The target is a transcriptional regulator with an XRE-family HTH domain, from Methylobacteriaceae.

Target sequence: MTPDDFKAWRLALGFSQQEAADRLGVSRGSVENYERGHRREDHRPVEIPLPIERSCQAVALEEADKRGDVKLLTGELKARVLRMSELLRERKVKA

Starting nanobody, numbered sequentially along the chain: EVQLVESGGGVVQPGGSLRLSCVASRIISSKSSKAWYRQTPGNQRDWLATITSDGKTGYADSVKGRFTVSRDNAKNTVYLQMNSLRPEDTALYYCRDERYLYWGQGTLVTVSS

Predicted complex (target, then binder):
């Protein structure tokens, strides 16, 4: 997950940086660093951790469900949802 | 279970060199961003160097020009080459995986005459 991917995720959901931080359980400063790709103070490169990437996917799924808006499902998340939907449909047919 | 193992620490004279190694377990992607930190007693861990997933490097001002981070993805290993060592470089040196958020146990470097 790149800084541009993270920002796209946040903007697609209509979140401010503070709202994204609240939903991910991190500080607003962390969200700023994820979108910038480094810390401002010492220019240390910042990579988005795997738990944060997973949380972004979970939040997008929750919002897509709540809003009834499947357009919020993009990339690998969309592909995974489609695969699981097909598996669930197949299970009902065999029952 | 140990996910990262640092080695290569020891005692060297001022002006000497050491190469630290950090071997990651197979569950950690060999391409994930890795960083080196160090810690002295009573202080927080200080960031030293990072090698990103695309191979770019970044260094703290205190070590820039003296330390070099590199990686060997085939061995799942990251290195810290430390040159022109000074007594103030004496510390416990840690490797961290910045994607999986694991720390190693540390390797001690002592720079003393």

The structures and binding outcomes described here all come from computation, and none has been measured.

Round 1 is L101K, in the binder's CDR3, where Leu101 rests against the target's Pro49 and Pro51. The variant is predicted to bind far worse, and it cannot be placed on the target with any confidence. Proline rings offer a nonpolar surface with nothing to compensate a charge, so lysine is probably a poor match for them.

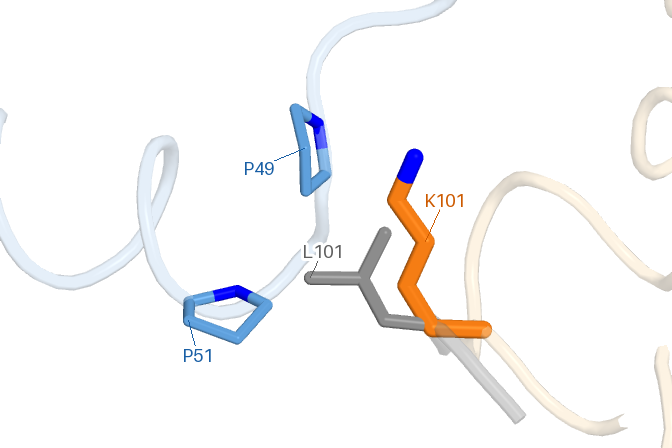
L101K beside the target's Pro49 and Pro51, with the old side chain in gray, the new one in orange and target residues in blue. Throughout, dashed lines are the polar contacts of just the one model drawn; the description keeps to bonds found in a majority of the models.

Round 2 tries S33K in CDR1. Ser33 lies against the target's Glu47 and makes a backbone hydrogen bond with it. The mutation is predicted to be very harmful, leaving no reliable bound structure. A lysine near a glutamate sounds attractive, but the chains already approach closely here, and there may be no room for a long side chain.

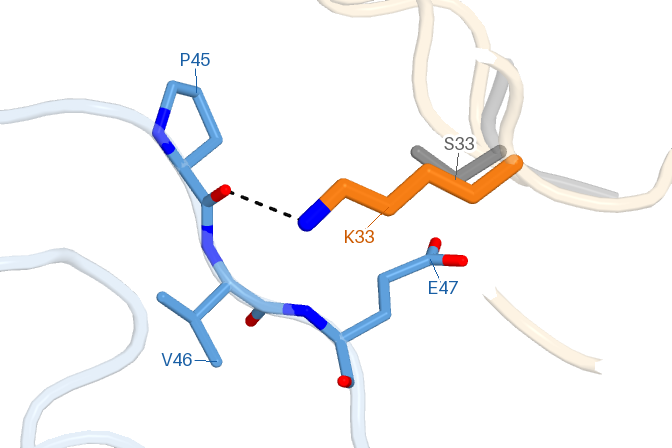
S33K with the target's Pro45, Val46 and Glu47.

Round 3 brings T50D to CDR2, where Thr50 sits against the target's Pro45. The modelled interface deteriorates sharply, and the binding arrangement becomes uncertain. Aspartate lacks threonine's methyl group and would press a charge against the proline ring, which likely costs both packing and solvation.

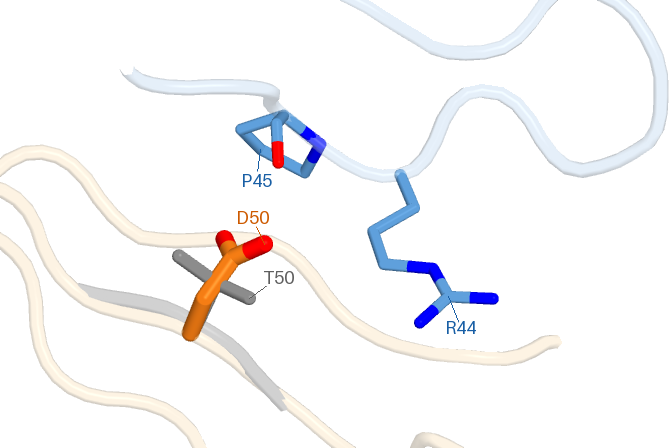
T50D laid onto the earlier design's pose, near the target's Arg44 and Pro45.

Round 4 is R99G in CDR3. Arg99 forms a salt bridge with the target's Glu53, hydrogen bonds to the Ile48 backbone, and both touches Leu50 and pairs with it backbone to backbone. With glycine, the nanobody is predicted to bind much more weakly, and no dependable complex emerges. Removing the side chain sacrifices its interactions, and the added flexibility may also loosen the backbone pairing.

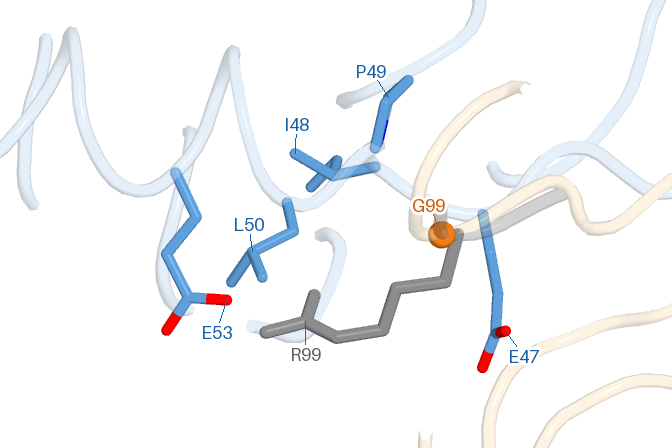
R99G with the target's Glu47 through Leu50 and Glu53.

Round 5 puts R99L at the same position, again replacing the arginine that reaches the target's Ile48, Leu50 and Glu53. This too is predicted to bind far worse, without a trustworthy placement. Leucine could in principle cover Leu50, but its side chain offers Glu53 no polar partner, so hydrophobic bulk alone seems insufficient.

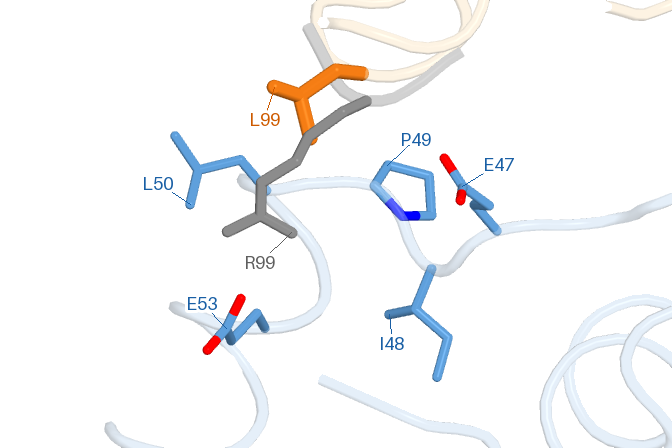
R99L with the target's Glu47 through Leu50 and Glu53.

In round 6, L101Y swaps the leucine on the target's Pro49 and Pro51 for an aromatic residue. Predicted binding falls steeply, and the model settles on no convincing arrangement. Aromatic rings often stack well on prolines, but tyrosine may be too large or rigid for this spot.

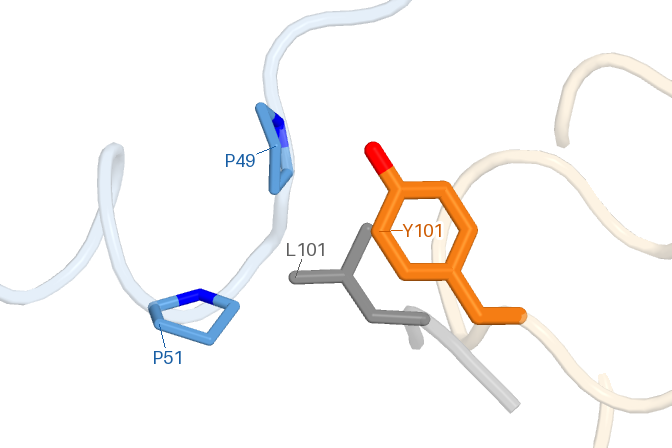
L101Y beside the target's Pro49 and Pro51.

Round 7 tests K56R in CDR2, where Lys56 has no consistent contact with the target. The variant is predicted to bind better and becomes the parent sequence. Arg56 makes no lasting contact either. Nearby, the binder's Ser53 gains a backbone hydrogen bond to the target's Glu47, while the binder's Asp54 moves close to that same negative charge. A small shift of the loop may be responsible, but the contacts do not clearly explain the gain.

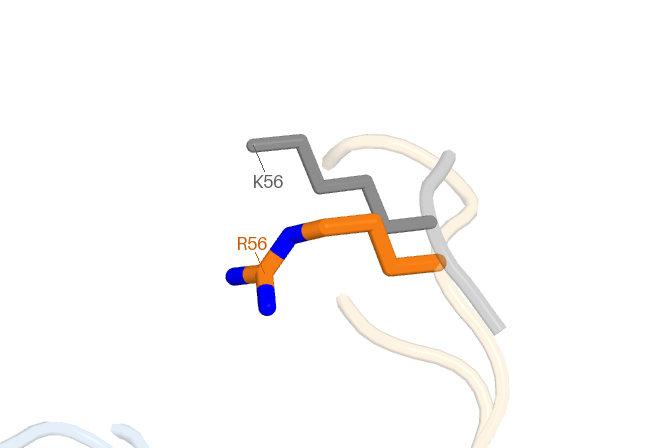
K56R, with no target residue close enough to be drawn.

Round 8 adds L101V to the new parent, shortening the side chain that covers the target's Pro49 and Pro51. It is predicted to bind more weakly and is dropped. Val101 only grazes the prolines, and the binder's Asp54 is no longer close to Glu47. Valine keeps the nonpolar character, which may be why it costs less than lysine or tyrosine did, but it appears to lack the reach.

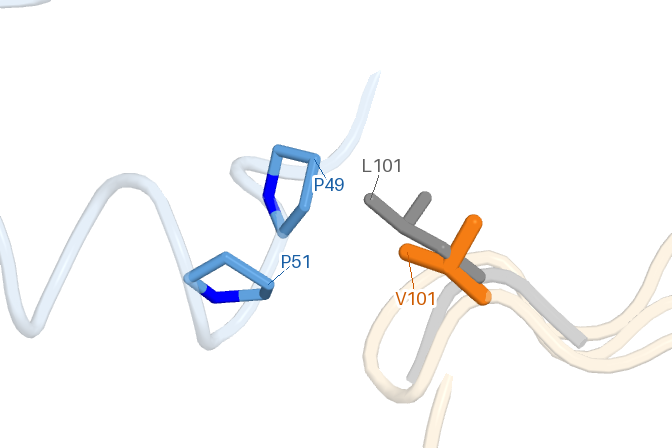
L101V beside the target's Pro49 and Pro51.

Round 9 is R99Y, replacing the arginine that bridges to the target's Glu53 and engages Ile48 and Leu50. The modelled interface improves, and the mutation joins K56R in the parent sequence. Tyr99 lies across Pro49, Leu50 and Glu53, keeps the backbone pairing with Leu50, and hydrogen bonds to Glu53. The salt bridge and the Ile48 bond are gone, as is the like-charge approach of the binder's Asp54 to Glu47. Broader packing with a hydrogen bond donor at the tip apparently more than replaces the positive charge.

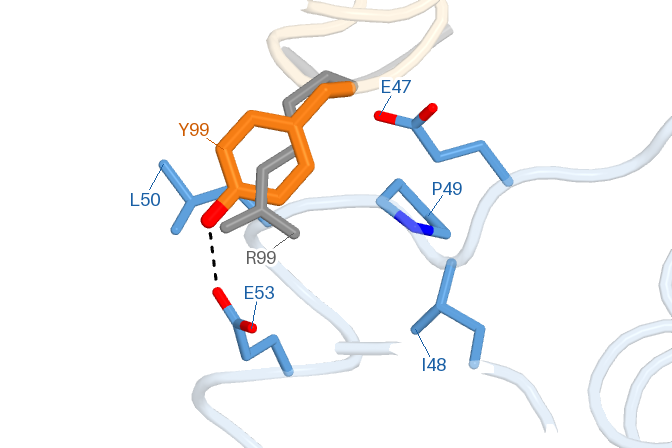
R99Y with the target's Glu47 through Leu50 and Glu53.

Round 10 tries L101Q at the contact with the target's Pro49 and Pro51. The result is predicted to bind far worse than the parent. Gln101 still meets Pro49 but loses Pro51. Even an uncharged polar residue of similar size seems unable to replace leucine's branched hydrocarbon end.

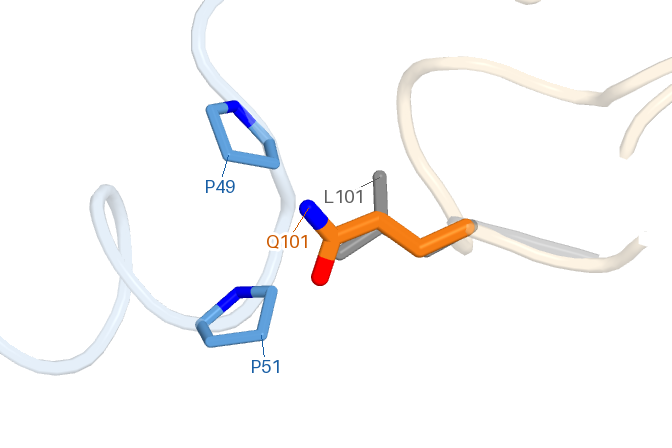
L101Q beside the target's Pro49 and Pro51.

Round 11 is Y99I, removing the ring that spans the target's Pro49, Leu50 and Glu53. The modelled interface deteriorates badly. Ile99 touches Glu47 and Pro49 instead, with no hydrogen bond to Leu50 or Glu53. Elsewhere, the binder's Thr52 picks up Glu47 and its Trp47 loses Pro45. This suggests that a short, beta-branched residue cannot hold the loop in place, letting the nanobody shift.

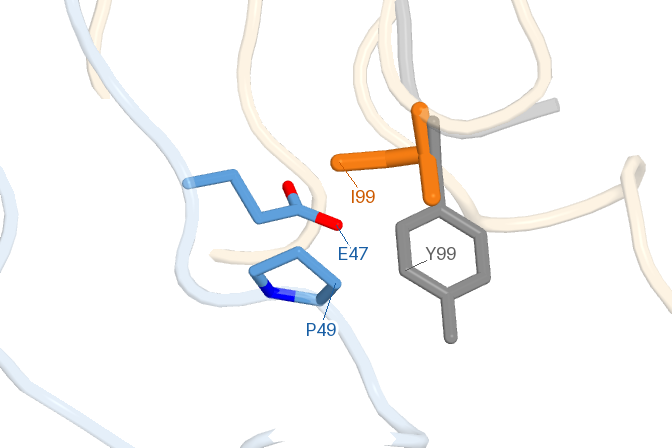
Y99I with the target's Glu47 and Pro49, the old binder laid onto the new pose.

Round 12 makes Y59T in CDR2, at a tyrosine with no regular target contact. It is predicted to be harmless but no better, so the parent stays. Thr59 also remains clear of the target, which fits a position outside the interface.

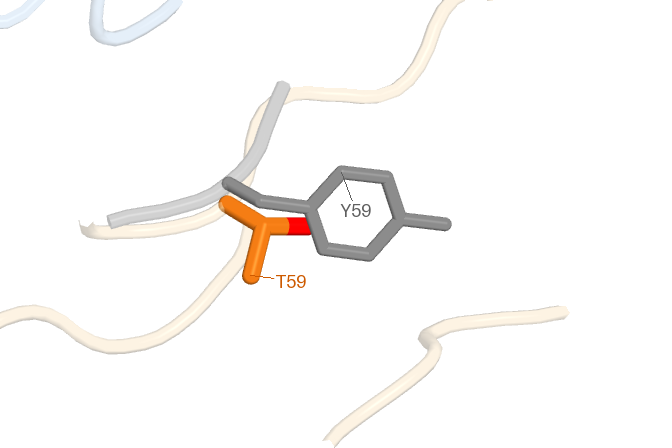
Y59T, with no target residue near enough to be shown.

In round 13, T52V changes a CDR2 threonine that leans on the target's Pro45. Predicted binding is about the same, and the mutation is not kept. Val52 holds the Pro45 contact, and the binder's Tyr99 also touches Glu47. The two side chains have nearly the same shape, so the hydroxyl probably contributes little.

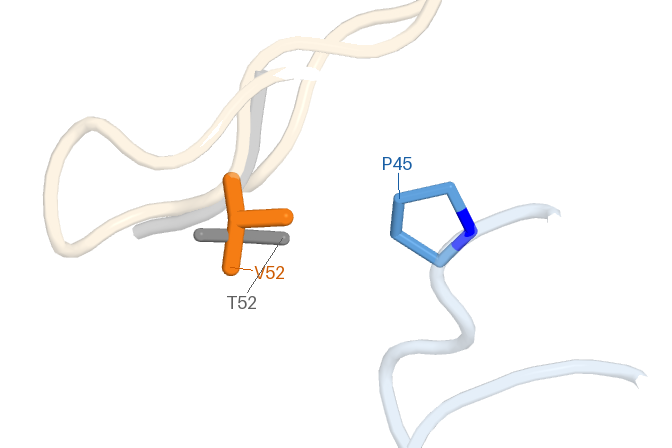
T52V beside the target's Pro45.

Round 14 is S53G in CDR2, where the parent's Ser53 only brushes the target's Glu47. The variant is predicted to bind about as well, and the parent is again retained. Gly53 has no stable contact, while the binder's Tyr99 gains Glu47 and its Trp47 loses Pro45. The serine side chain seems dispensable in this background.

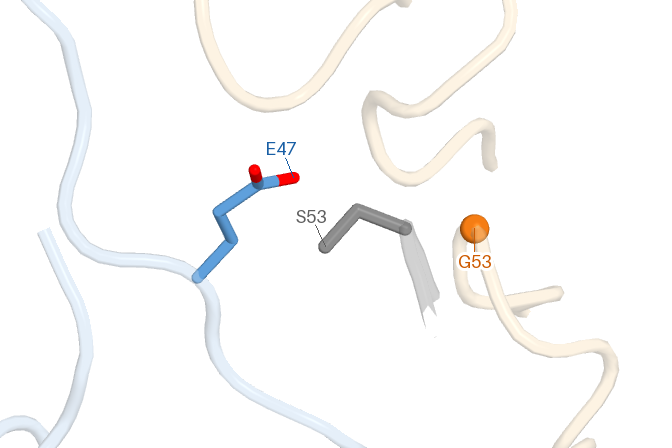
S53G near the target's Glu47.

Round 15 tests Y99F, which deletes the hydroxyl from the tyrosine contacting the target's Pro49, Leu50 and Glu53. It is predicted to bind worse and is set aside. Phe99 preserves the packing on Pro49 and Leu50 and the backbone pairing, but loses Glu53 entirely. Since only the hydroxyl differs, its hydrogen bond to Glu53 very likely matters, while the remaining ring may explain why the loss is smaller than with isoleucine.

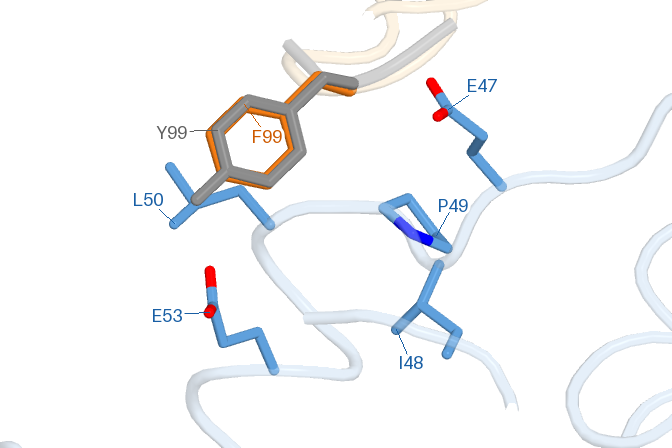
Y99F with the target's Glu47 through Leu50 and Glu53.

Round 16 is S33G in CDR1, where the parent's Ser33 rests on the target's Glu47. This variant is predicted to bind more tightly and becomes the parent sequence. Gly33 makes a backbone hydrogen bond to Glu47. The binder's Arg56 now reaches the target too, lying against Pro3 and hydrogen bonding to the backbones of Gly37 and Val46. Removing the side chain plausibly lets the nanobody settle closer, which also fits the result with lysine at position 33.

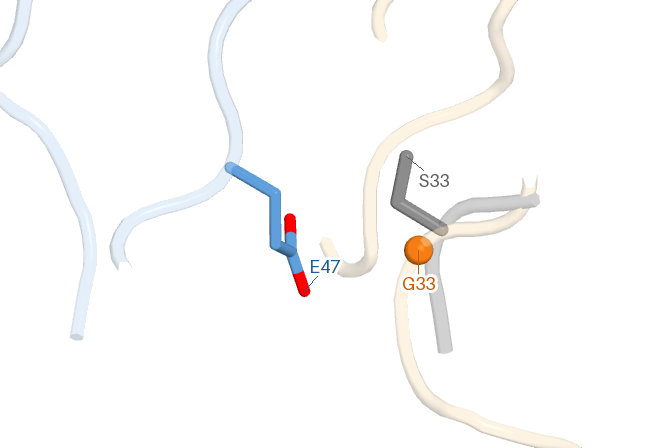
S33G beside the target's Glu47.

Round 17 tries Y99E, exchanging the tyrosine on the target's Pro49, Leu50 and Glu53 for an acid. The mutation is predicted to be harmful and is not adopted. Glu99 keeps the Leu50 contact and backbone pairing, which may limit the damage, but it loses Pro49 and sits near the target's Glu47 and Glu53. Charge repulsion and reduced packing are the likely costs.

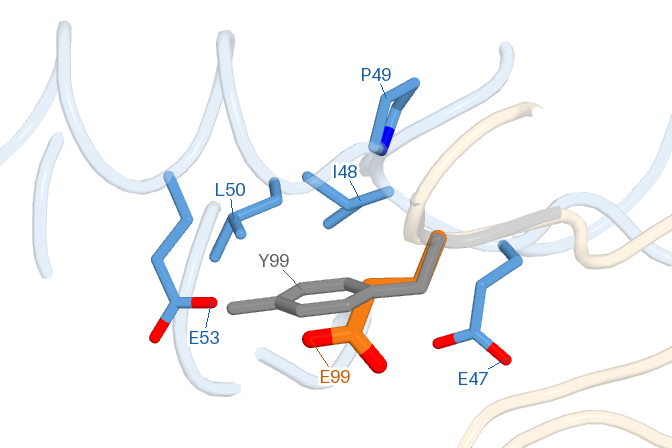
Y99E with the target's Glu47 through Leu50 and Glu53.

The best design overall carries S33G/K56R/R99Y. It is predicted to bind far better than the starting nanobody, with a confidently modelled interface.

Final sequence: EVQLVESGGGVVQPGGSLRLSCVASRIISSKSGKAWYRQTPGNQRDWLATITSDGRTGYADSVKGRFTVSRDNAKNTVYLQMNSLRPEDTALYYCRDEYYLYWGQGTLVTVSS

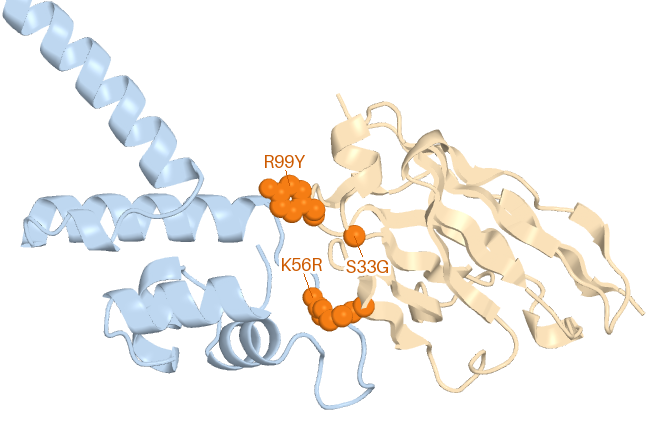
The whole final complex, with the target in pale blue, the binder in pale orange and the side chains that differ from the start as orange spheres.

The predictions favor a binder that follows the target's proline-rich stretch from Arg44 to Glu53. In CDR3, position 99 does best with a side chain that both packs and donates a hydrogen bond to Glu53, while its backbone pairs with Leu50. Tyrosine leads, arginine is workable, and glycine, aliphatic residues, phenylalanine and glutamate all lose ground. Position 101 favors leucine on Pro49 and Pro51, since the shorter, aromatic, polar and charged replacements tried all fare worse. Alongside them, the binder's Glu98 and Tyr100 touch Glu47 and Leu50 respectively, though neither was varied.

Around the target's Glu47, the predictions favor close approach and hydrogen bonding, with glycine at binder position 33 and no long side chain there, even an oppositely charged one. The binder's Ser53 also bonds to Glu47 in the final model, although it was replaceable earlier. Arginine is favored at 56, where it reaches Pro3 and the target backbone once Gly33 is present. The binder's Thr50 and its untested framework Trp47 cover Pro45, and aspartate at 50 is best avoided. Positions 52 and 59 tolerate the substitutions tried. Above all, the models favor keeping charges off the target's prolines and keeping acid out of position 99.